A leucine stands out from a helix of the bacterial Cfa-acyl carrier protein, a greasy side chain among serines and acidic residues. The surface around it is the target of a 67-residue minibinder.

Target sequence: MKNIENTIIGILIDDLFIGIPRSEIETDINMRDGLGLDSLGFSELRAQCEYAFNIKIEDEYFTPQYFDSIQTLTKLTSELILESNKQGENQ

Starting binder sequence: SGPFEELVKQEVLAIWVFDGPDVPVDDQYERARDFLKARGLLSDEEEEVLYDLVEKLAKELAEAAAQ

Here is the predicted structure of the unmutated complex.
């Protein structure tokens, strides 16, 4: 969970350039209103998370609720990683 | 077609999901164009057809949502 959360923060800073010092990033506030993401920023965040964690974020999860905050995205990401590992074990 | 159309579809979907269904097609086009151009993902030929593609995909999304 902390490793996933820290990776998402890194994406926001290093790939999306949100311009907020890491010490000031609040993980429980809305990413659009609190961190300044726009719709295209959310698309890039989705793609960067898929690459960083080797997961697929299906359209059904690409919603304001799942992408509300760093915390909610971290939880979704952890669940998708577990699902990806489970499918690999069944093979 | 192919990977370009998929990129445009993802951008149109993002606008729909986070900004809502009432964003004018012209604004959607400008956002997608500027995003792709800034990243070097839009050829001159692709730019010539981008508006029509955005309009087509926005209409398809609106039709699917009206189920």
């Amino acid at each position: 969970m902390k490793n996933i959360e820290n990776t998402i923060i890194g994406i926001l800073i290093d790939d999306l350039f949100i311009g907020i010092p890491r010490s000031e990033i609040e993980t429980d506030i809305n990413m659009r209103d609190g961190l300044g993401l726009d719709s295209l920023g959310f698309s890039e965040l989705r793609a960067q998370c898929e690459y960083a964690f080797n997961i697929k974020i299906e359209d059904e999860y690409f919603t304001p609720q799942y992408f509300d905050s760093i915390q909610t995205l971290t939880k979704l990401t952890s669940e998708l990683i577990l699902e990806s590992n489970k499918q690999g074990e069944n093979q | 077609s192919g990977p370009f159309e998929e990129l445009v579809k993802q951008e149109v979907l993002a606008i729909w999901v986070f900004d809502g269904p009432d964003v004018p097609v012209d604004d959607q086009y400008e956002r997608a164009r500027d995003f792709l151009k800034a990243r070097g993902l839009l050829s001159d030929e692709e730019e010539e057809v981008l508006y029509d593609l955005v309009e087509k995909l926005a209409k398809e999304l609106a039709e699917a949502a009206a189920q």

All structures and binding effects described here are computed predictions, and none has been measured.

At the start, the binder's first helix sets Glu11 against that leucine, target Leu40, and Leu13 and Ala14 against target Phe62. Binder Val17 and Phe18 meet the target loop carrying Thr63 and Pro64, while Phe35 reaches Leu40 from the binder's second helix. Each variant is built on the best design so far, called the template, and compared with it. Mutations are always in the binder.

If the binder carries F18I, does its binding get stronger?

Result: No, it is predicted to weaken. Binder Phe18 nestles among target Phe42, Phe62, Thr63, Pro64 and Phe67, and its backbone hydrogen-bonds to target Arg32. Isoleucine yields no reliable bound structure, perhaps because a short, branched side chain cannot fill this aromatic pocket.

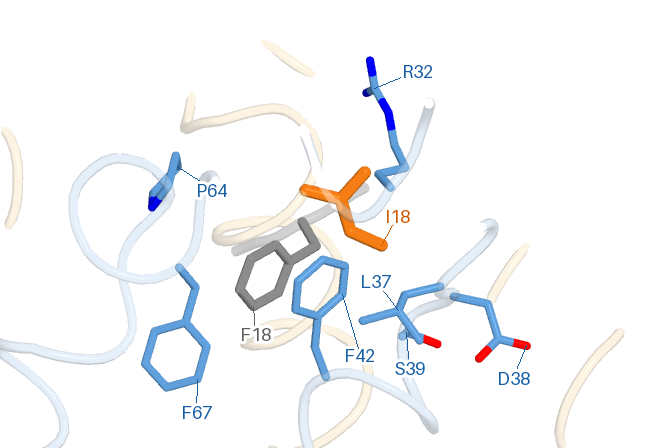
F18I is shown near target Arg32, Phe42 and Phe67, with the old side chain gray, the new one orange and target residues blue. These views use one predicted model apiece and draw its polar contacts as dashes; the text goes by what most predictions agree on, which may be fewer bonds.

How do I15V and R39E together alter the interaction?

Result: The predicted interaction is diminished. Binder Ile15, on the first helix, only grazes target Ser39, as binder Arg39, on the second, does target Glu44. The variant cannot be placed with confidence. Repulsion between the new glutamate and Glu44 is plausible, but neither mutation is tested alone.

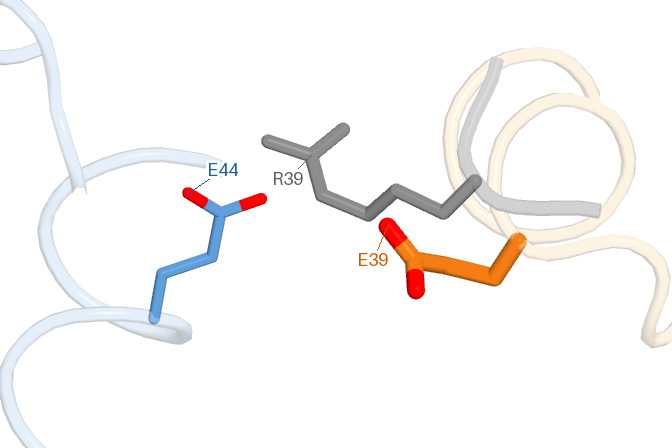
R39E is shown beside target Glu44.

Does pairing F18Y with F35L leave affinity intact?

Result: No, predicted affinity drops. Tyrosine adds a hydroxyl to the ring in the target's pocket, and leucine replaces the ring lying on target Leu40. Either could spoil the fit, and there is no trustworthy model of the complex to tell them apart.

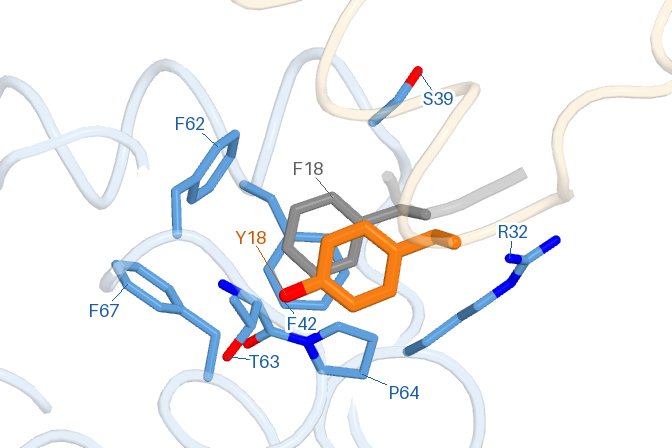
F18Y is shown among target Phe42, Phe62 and Phe67.

Is the R31K variant worse at binding than the template?

Result: No, it is predicted to be far better, and it becomes the template. On the binder's second helix, Arg31 merely brushes target Ser39 and Leu40, whereas Lys31 forms a salt bridge with target Asp38 and rests on Leu40. Both are positive, so reach and shape probably make the difference. Binder Ile15 also settles onto Leu40, although binder Ala14 loses its contact with Ser39, and binder Asp19 its salt bridge to target Arg32.

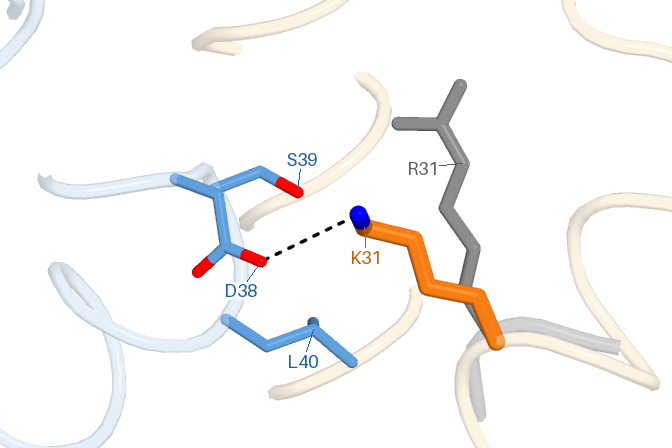
R31K is shown with target Asp38, Ser39 and Leu40.

Is the F35I variant better, worse or the same as the template?

Result: Far worse, by prediction. Binder Phe35 lies against target Leu40, and with isoleucine no convincing complex emerges. A broad ring probably covers that leucine in a way the shorter side chain cannot.

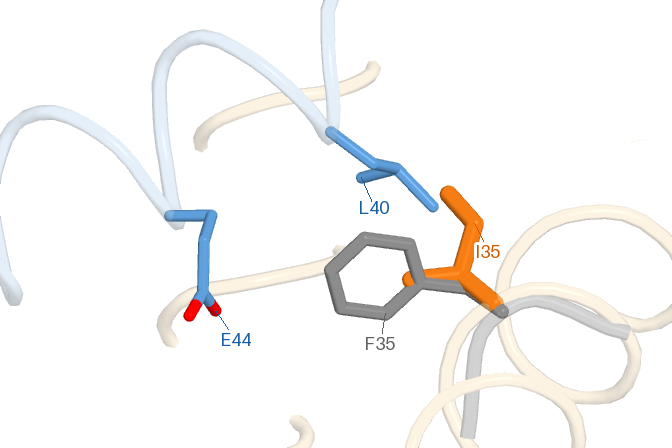
F35I is laid onto the earlier design's pose, near target Leu40 and Glu44.

Would F18Q make the binder hold the target more tightly?

Result: No, binding is expected to weaken greatly. In this template, binder Phe18 presses on target Arg32 and Ser39 as well as the aromatic pocket. Glutamine leaves the binding arrangement uncertain, and its polar amide is presumably a poor partner for phenylalanine rings.

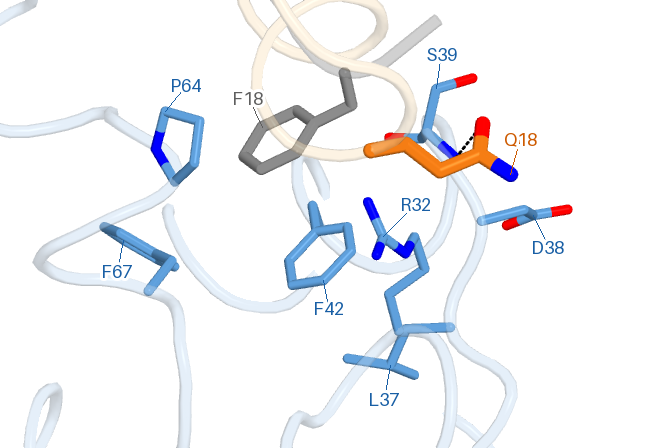
F18Q is shown with target Arg32, Phe42 and Phe67.

What does F18M do to the interaction?

Result: The modelled interaction is sharply diminished. Methionine is hydrophobic, yet it too gives no dependable placement. Greasiness alone seems insufficient in this pocket, where a flexible chain lacks the flat, rigid face of phenylalanine.

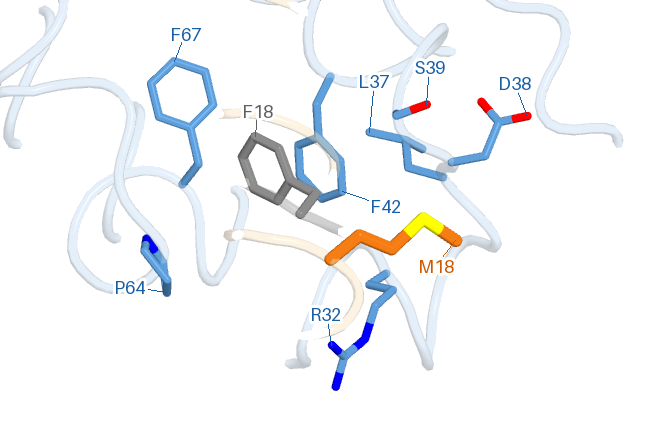
F18M is shown with target Phe42, Pro64 and Phe67.

Is affinity preserved with I15W?

Result: No, predicted affinity falls steeply. Binder Ile15 sits against target Leu40, and the much larger tryptophan may crowd that junction. The variant has no reliable bound structure in which to check this.

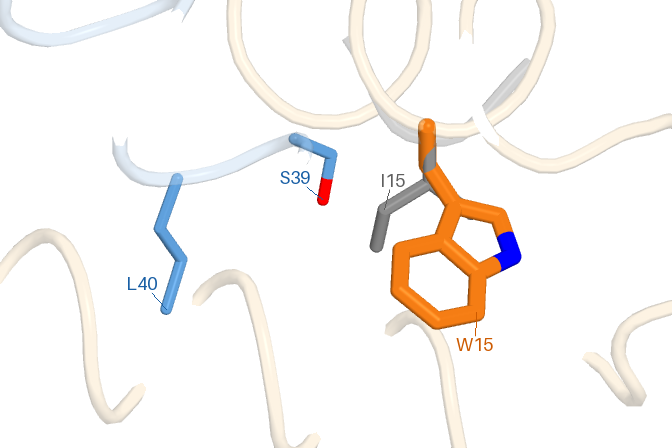
I15W is shown beside target Ser39 and Leu40.

Does the V17A variant bind less well than the template?

Result: Yes, it is predicted to be worse. Binder Val17 leans on target Thr63 and Pro64, while alanine only skims target Phe62 and Pro64. The salt bridge from binder Asp19 to target Arg32 returns, but apparently cannot make up for the lost packing against the loop.

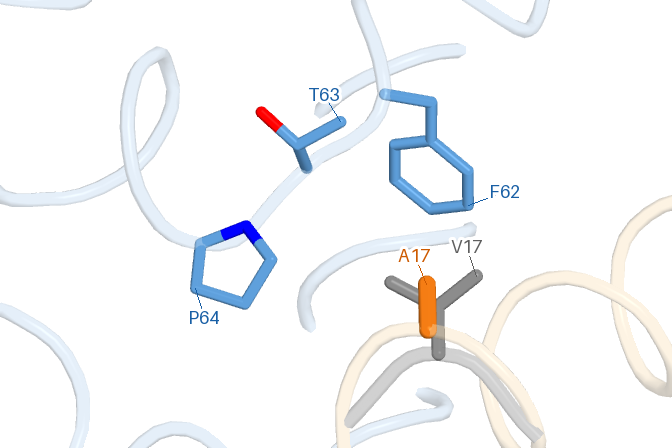
V17A is shown with target Phe62, Thr63 and Pro64.

For binding the target, is E11L better, worse or the same?

Result: Far better in the prediction, so it joins R31K in the template. Binder Glu11 touches target Leu40 and hydrogen-bonds to target Ser43. Leucine gives up the hydrogen bond and keeps the packing. A likely explanation is that it offers Leu40 a nonpolar partner while removing a negative charge from beside an acidic surface.

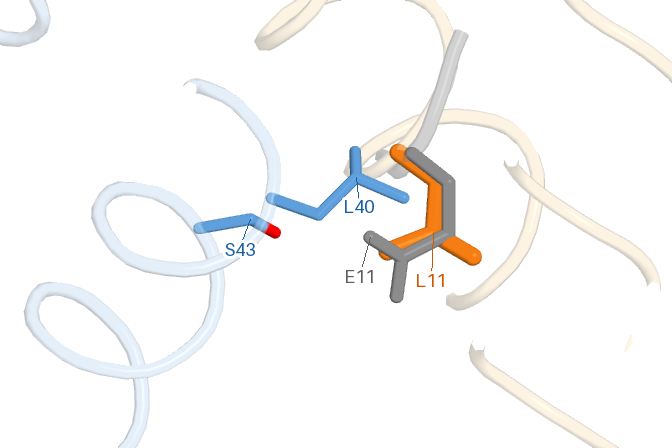
E11L is shown with target Leu40 and Ser43.

If the binder carries R33K, does binding strengthen?

Result: No, predicted binding stays about the same, and the template is kept. Neither side chain at this second-helix position makes lasting contact with the target. The salt bridge from binder Lys31 to target Asp38, which comes and goes between models, reappears without evident benefit.

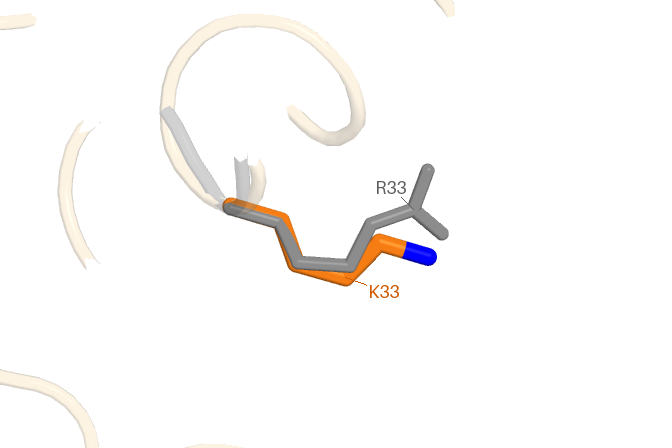
R33K is shown with no target residue close enough to draw.

How does combining L11I with L13Q change the interaction?

Result: The computed interaction is diminished. Binder Ile11 still meets target Leu40. Binder Leu13 rests on target Asp59 and Phe62, and Gln13 keeps the Phe62 contact while hydrogen-bonding to target Arg46 and Asp59. However, binder Gln10 loses its own hydrogen bond to Arg46, and binder Lys31 comes off Leu40. The new bonds may not repay the cost of shedding water, but the effects of the two mutations cannot be separated.

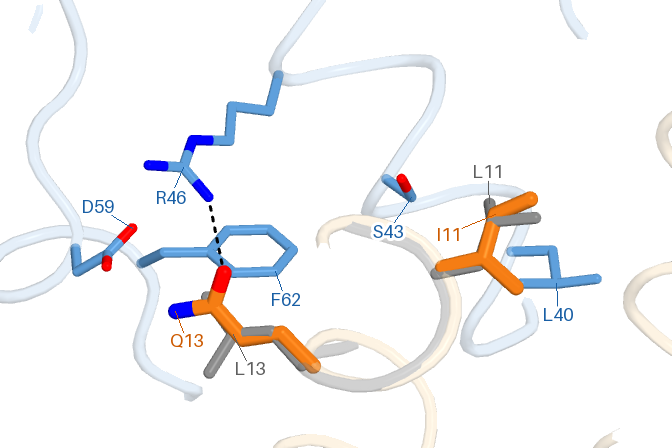
L13Q and L11I are shown with target Leu40, Arg46, Asp59 and Phe62.

Does F18V leave the binder's affinity intact?

Result: No, predicted affinity drops a long way. The variant has no credible placement on the target, and valine is probably too short to span the pocket that binder Phe18 fills.

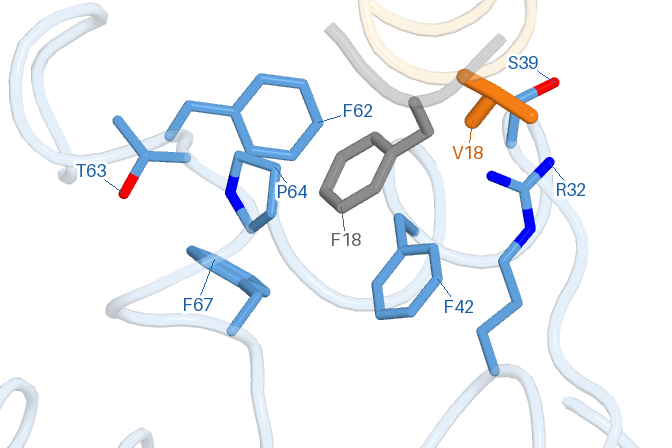
F18V is laid onto the earlier design's pose, among target Phe42, Phe62 and Phe67.

Is the variant with A32I and L57H worse than the template?

Result: No, it is predicted to be better, and both mutations are carried forward. On the binder's second helix, Ile32 makes only glancing contact with target Leu40, as alanine does. Position 57, on the third helix, has no stable target contact with either side chain. Binder Lys31 regains its bridge to target Asp38, and binder Ala14 loses contact with target Ser43. Since that bridge also returns with R33K, these contacts do not readily explain the gain, and neither mutation can take sole credit.

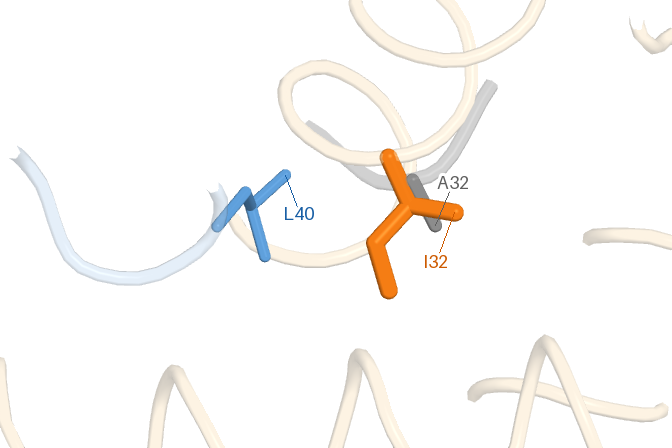
A32I is shown near target Leu40.

On this updated template, is F18V better, worse or the same?

Result: Far worse, as computed. Here a bound structure is available. Binder Val18 keeps the backbone hydrogen bond to target Arg32 and still touches target Arg32, Ser39 and Phe42, but misses Phe62, Thr63, Pro64 and Phe67. This supports the idea that the ring's reach across the pocket matters.

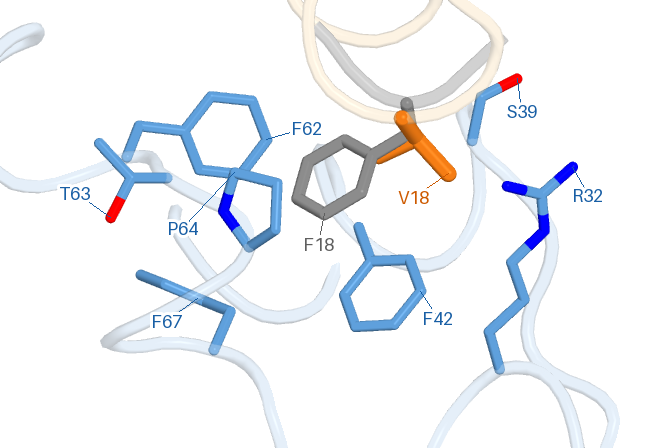
F18V is shown with target Arg32, Ser39, Phe42 and Phe62.

Would A14L together with F35G strengthen binding?

Result: No, it is predicted to weaken severely. Binder Ala14 fits against target Phe62, and binder Phe35 against target Leu40 and Glu44. Leucine may be too bulky, while glycine removes the ring and may loosen the helix. The variant's placement is uncertain, and so is each mutation's share of the loss.

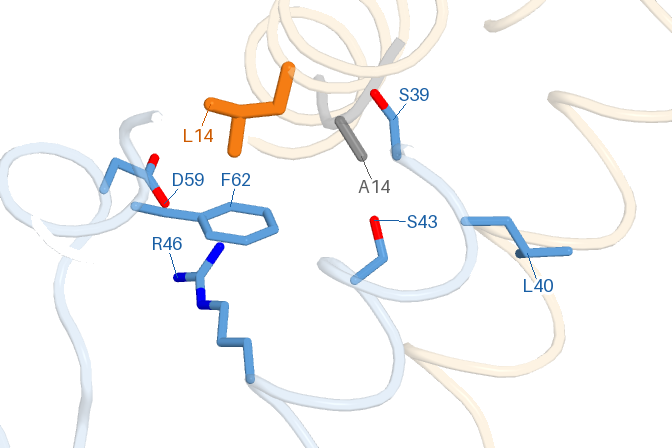
A14L is shown with target Ser39, Ser43 and Phe62.

How does R33V alter the interaction?

Result: It leaves the predicted interaction essentially unaltered, and the template stands. Like arginine and lysine here, valine has no persistent partner on the target. Binder Ala14 regains contact with target Ser43, to no clear effect.

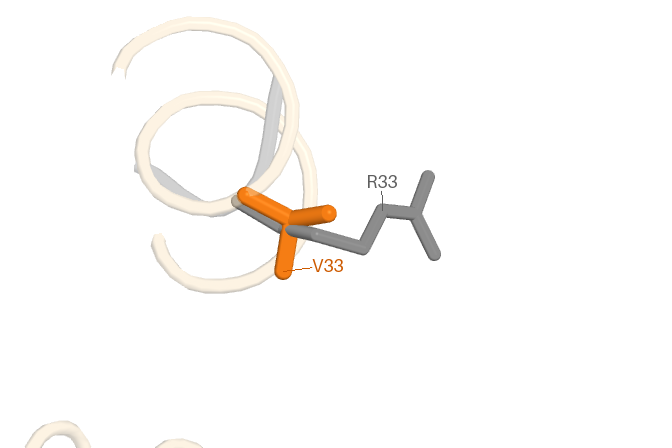
R33V is shown with no target residue near enough to draw.

The best design overall carries E11L, R31K, A32I and L57H, and is predicted to bind far better than the start.

Its sequence: SGPFEELVKQLVLAIWVFDGPDVPVDDQYEKIRDFLKARGLLSDEEEEVLYDLVEKHAKELAEAAAQ

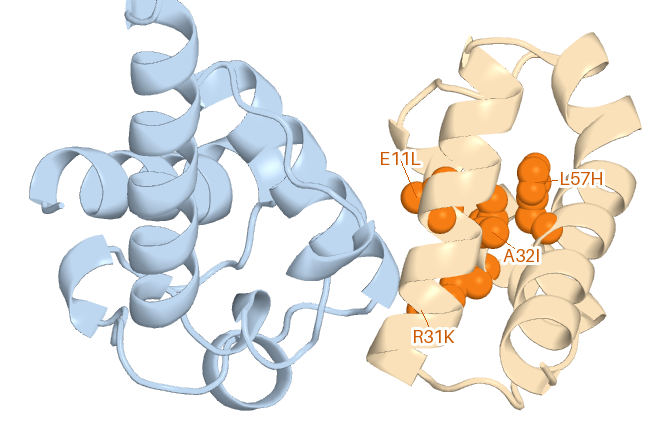
The whole final complex is shown with the target pale blue, the binder pale orange and the side chains that differ from the start as orange spheres.

The predictions favor a binder that covers two hydrophobic areas of this target. For the pocket around target Phe42, Phe62 and Phe67, they favor phenylalanine at binder position 18, supported by Val17 on the adjoining loop. Binder Leu13 and Ala14 also line this area, though neither is changed alone. Around target Leu40, they favor leucine at binder position 11, isoleucine at 15 and phenylalanine at 35.

Positive side chains suit the acidic rim in the final model: lysine, preferred to arginine at binder position 31, pairs with target Asp38, and binder Arg39 pairs with target Glu44. Binder Ile32 and His57 are favored as a pair, and position 33 tolerates both replacements tried. The predictions argue against aliphatic or polar replacements for binder Phe18, smaller side chains at 17 or 35, tryptophan's bulk at 15 and glutamate at 11.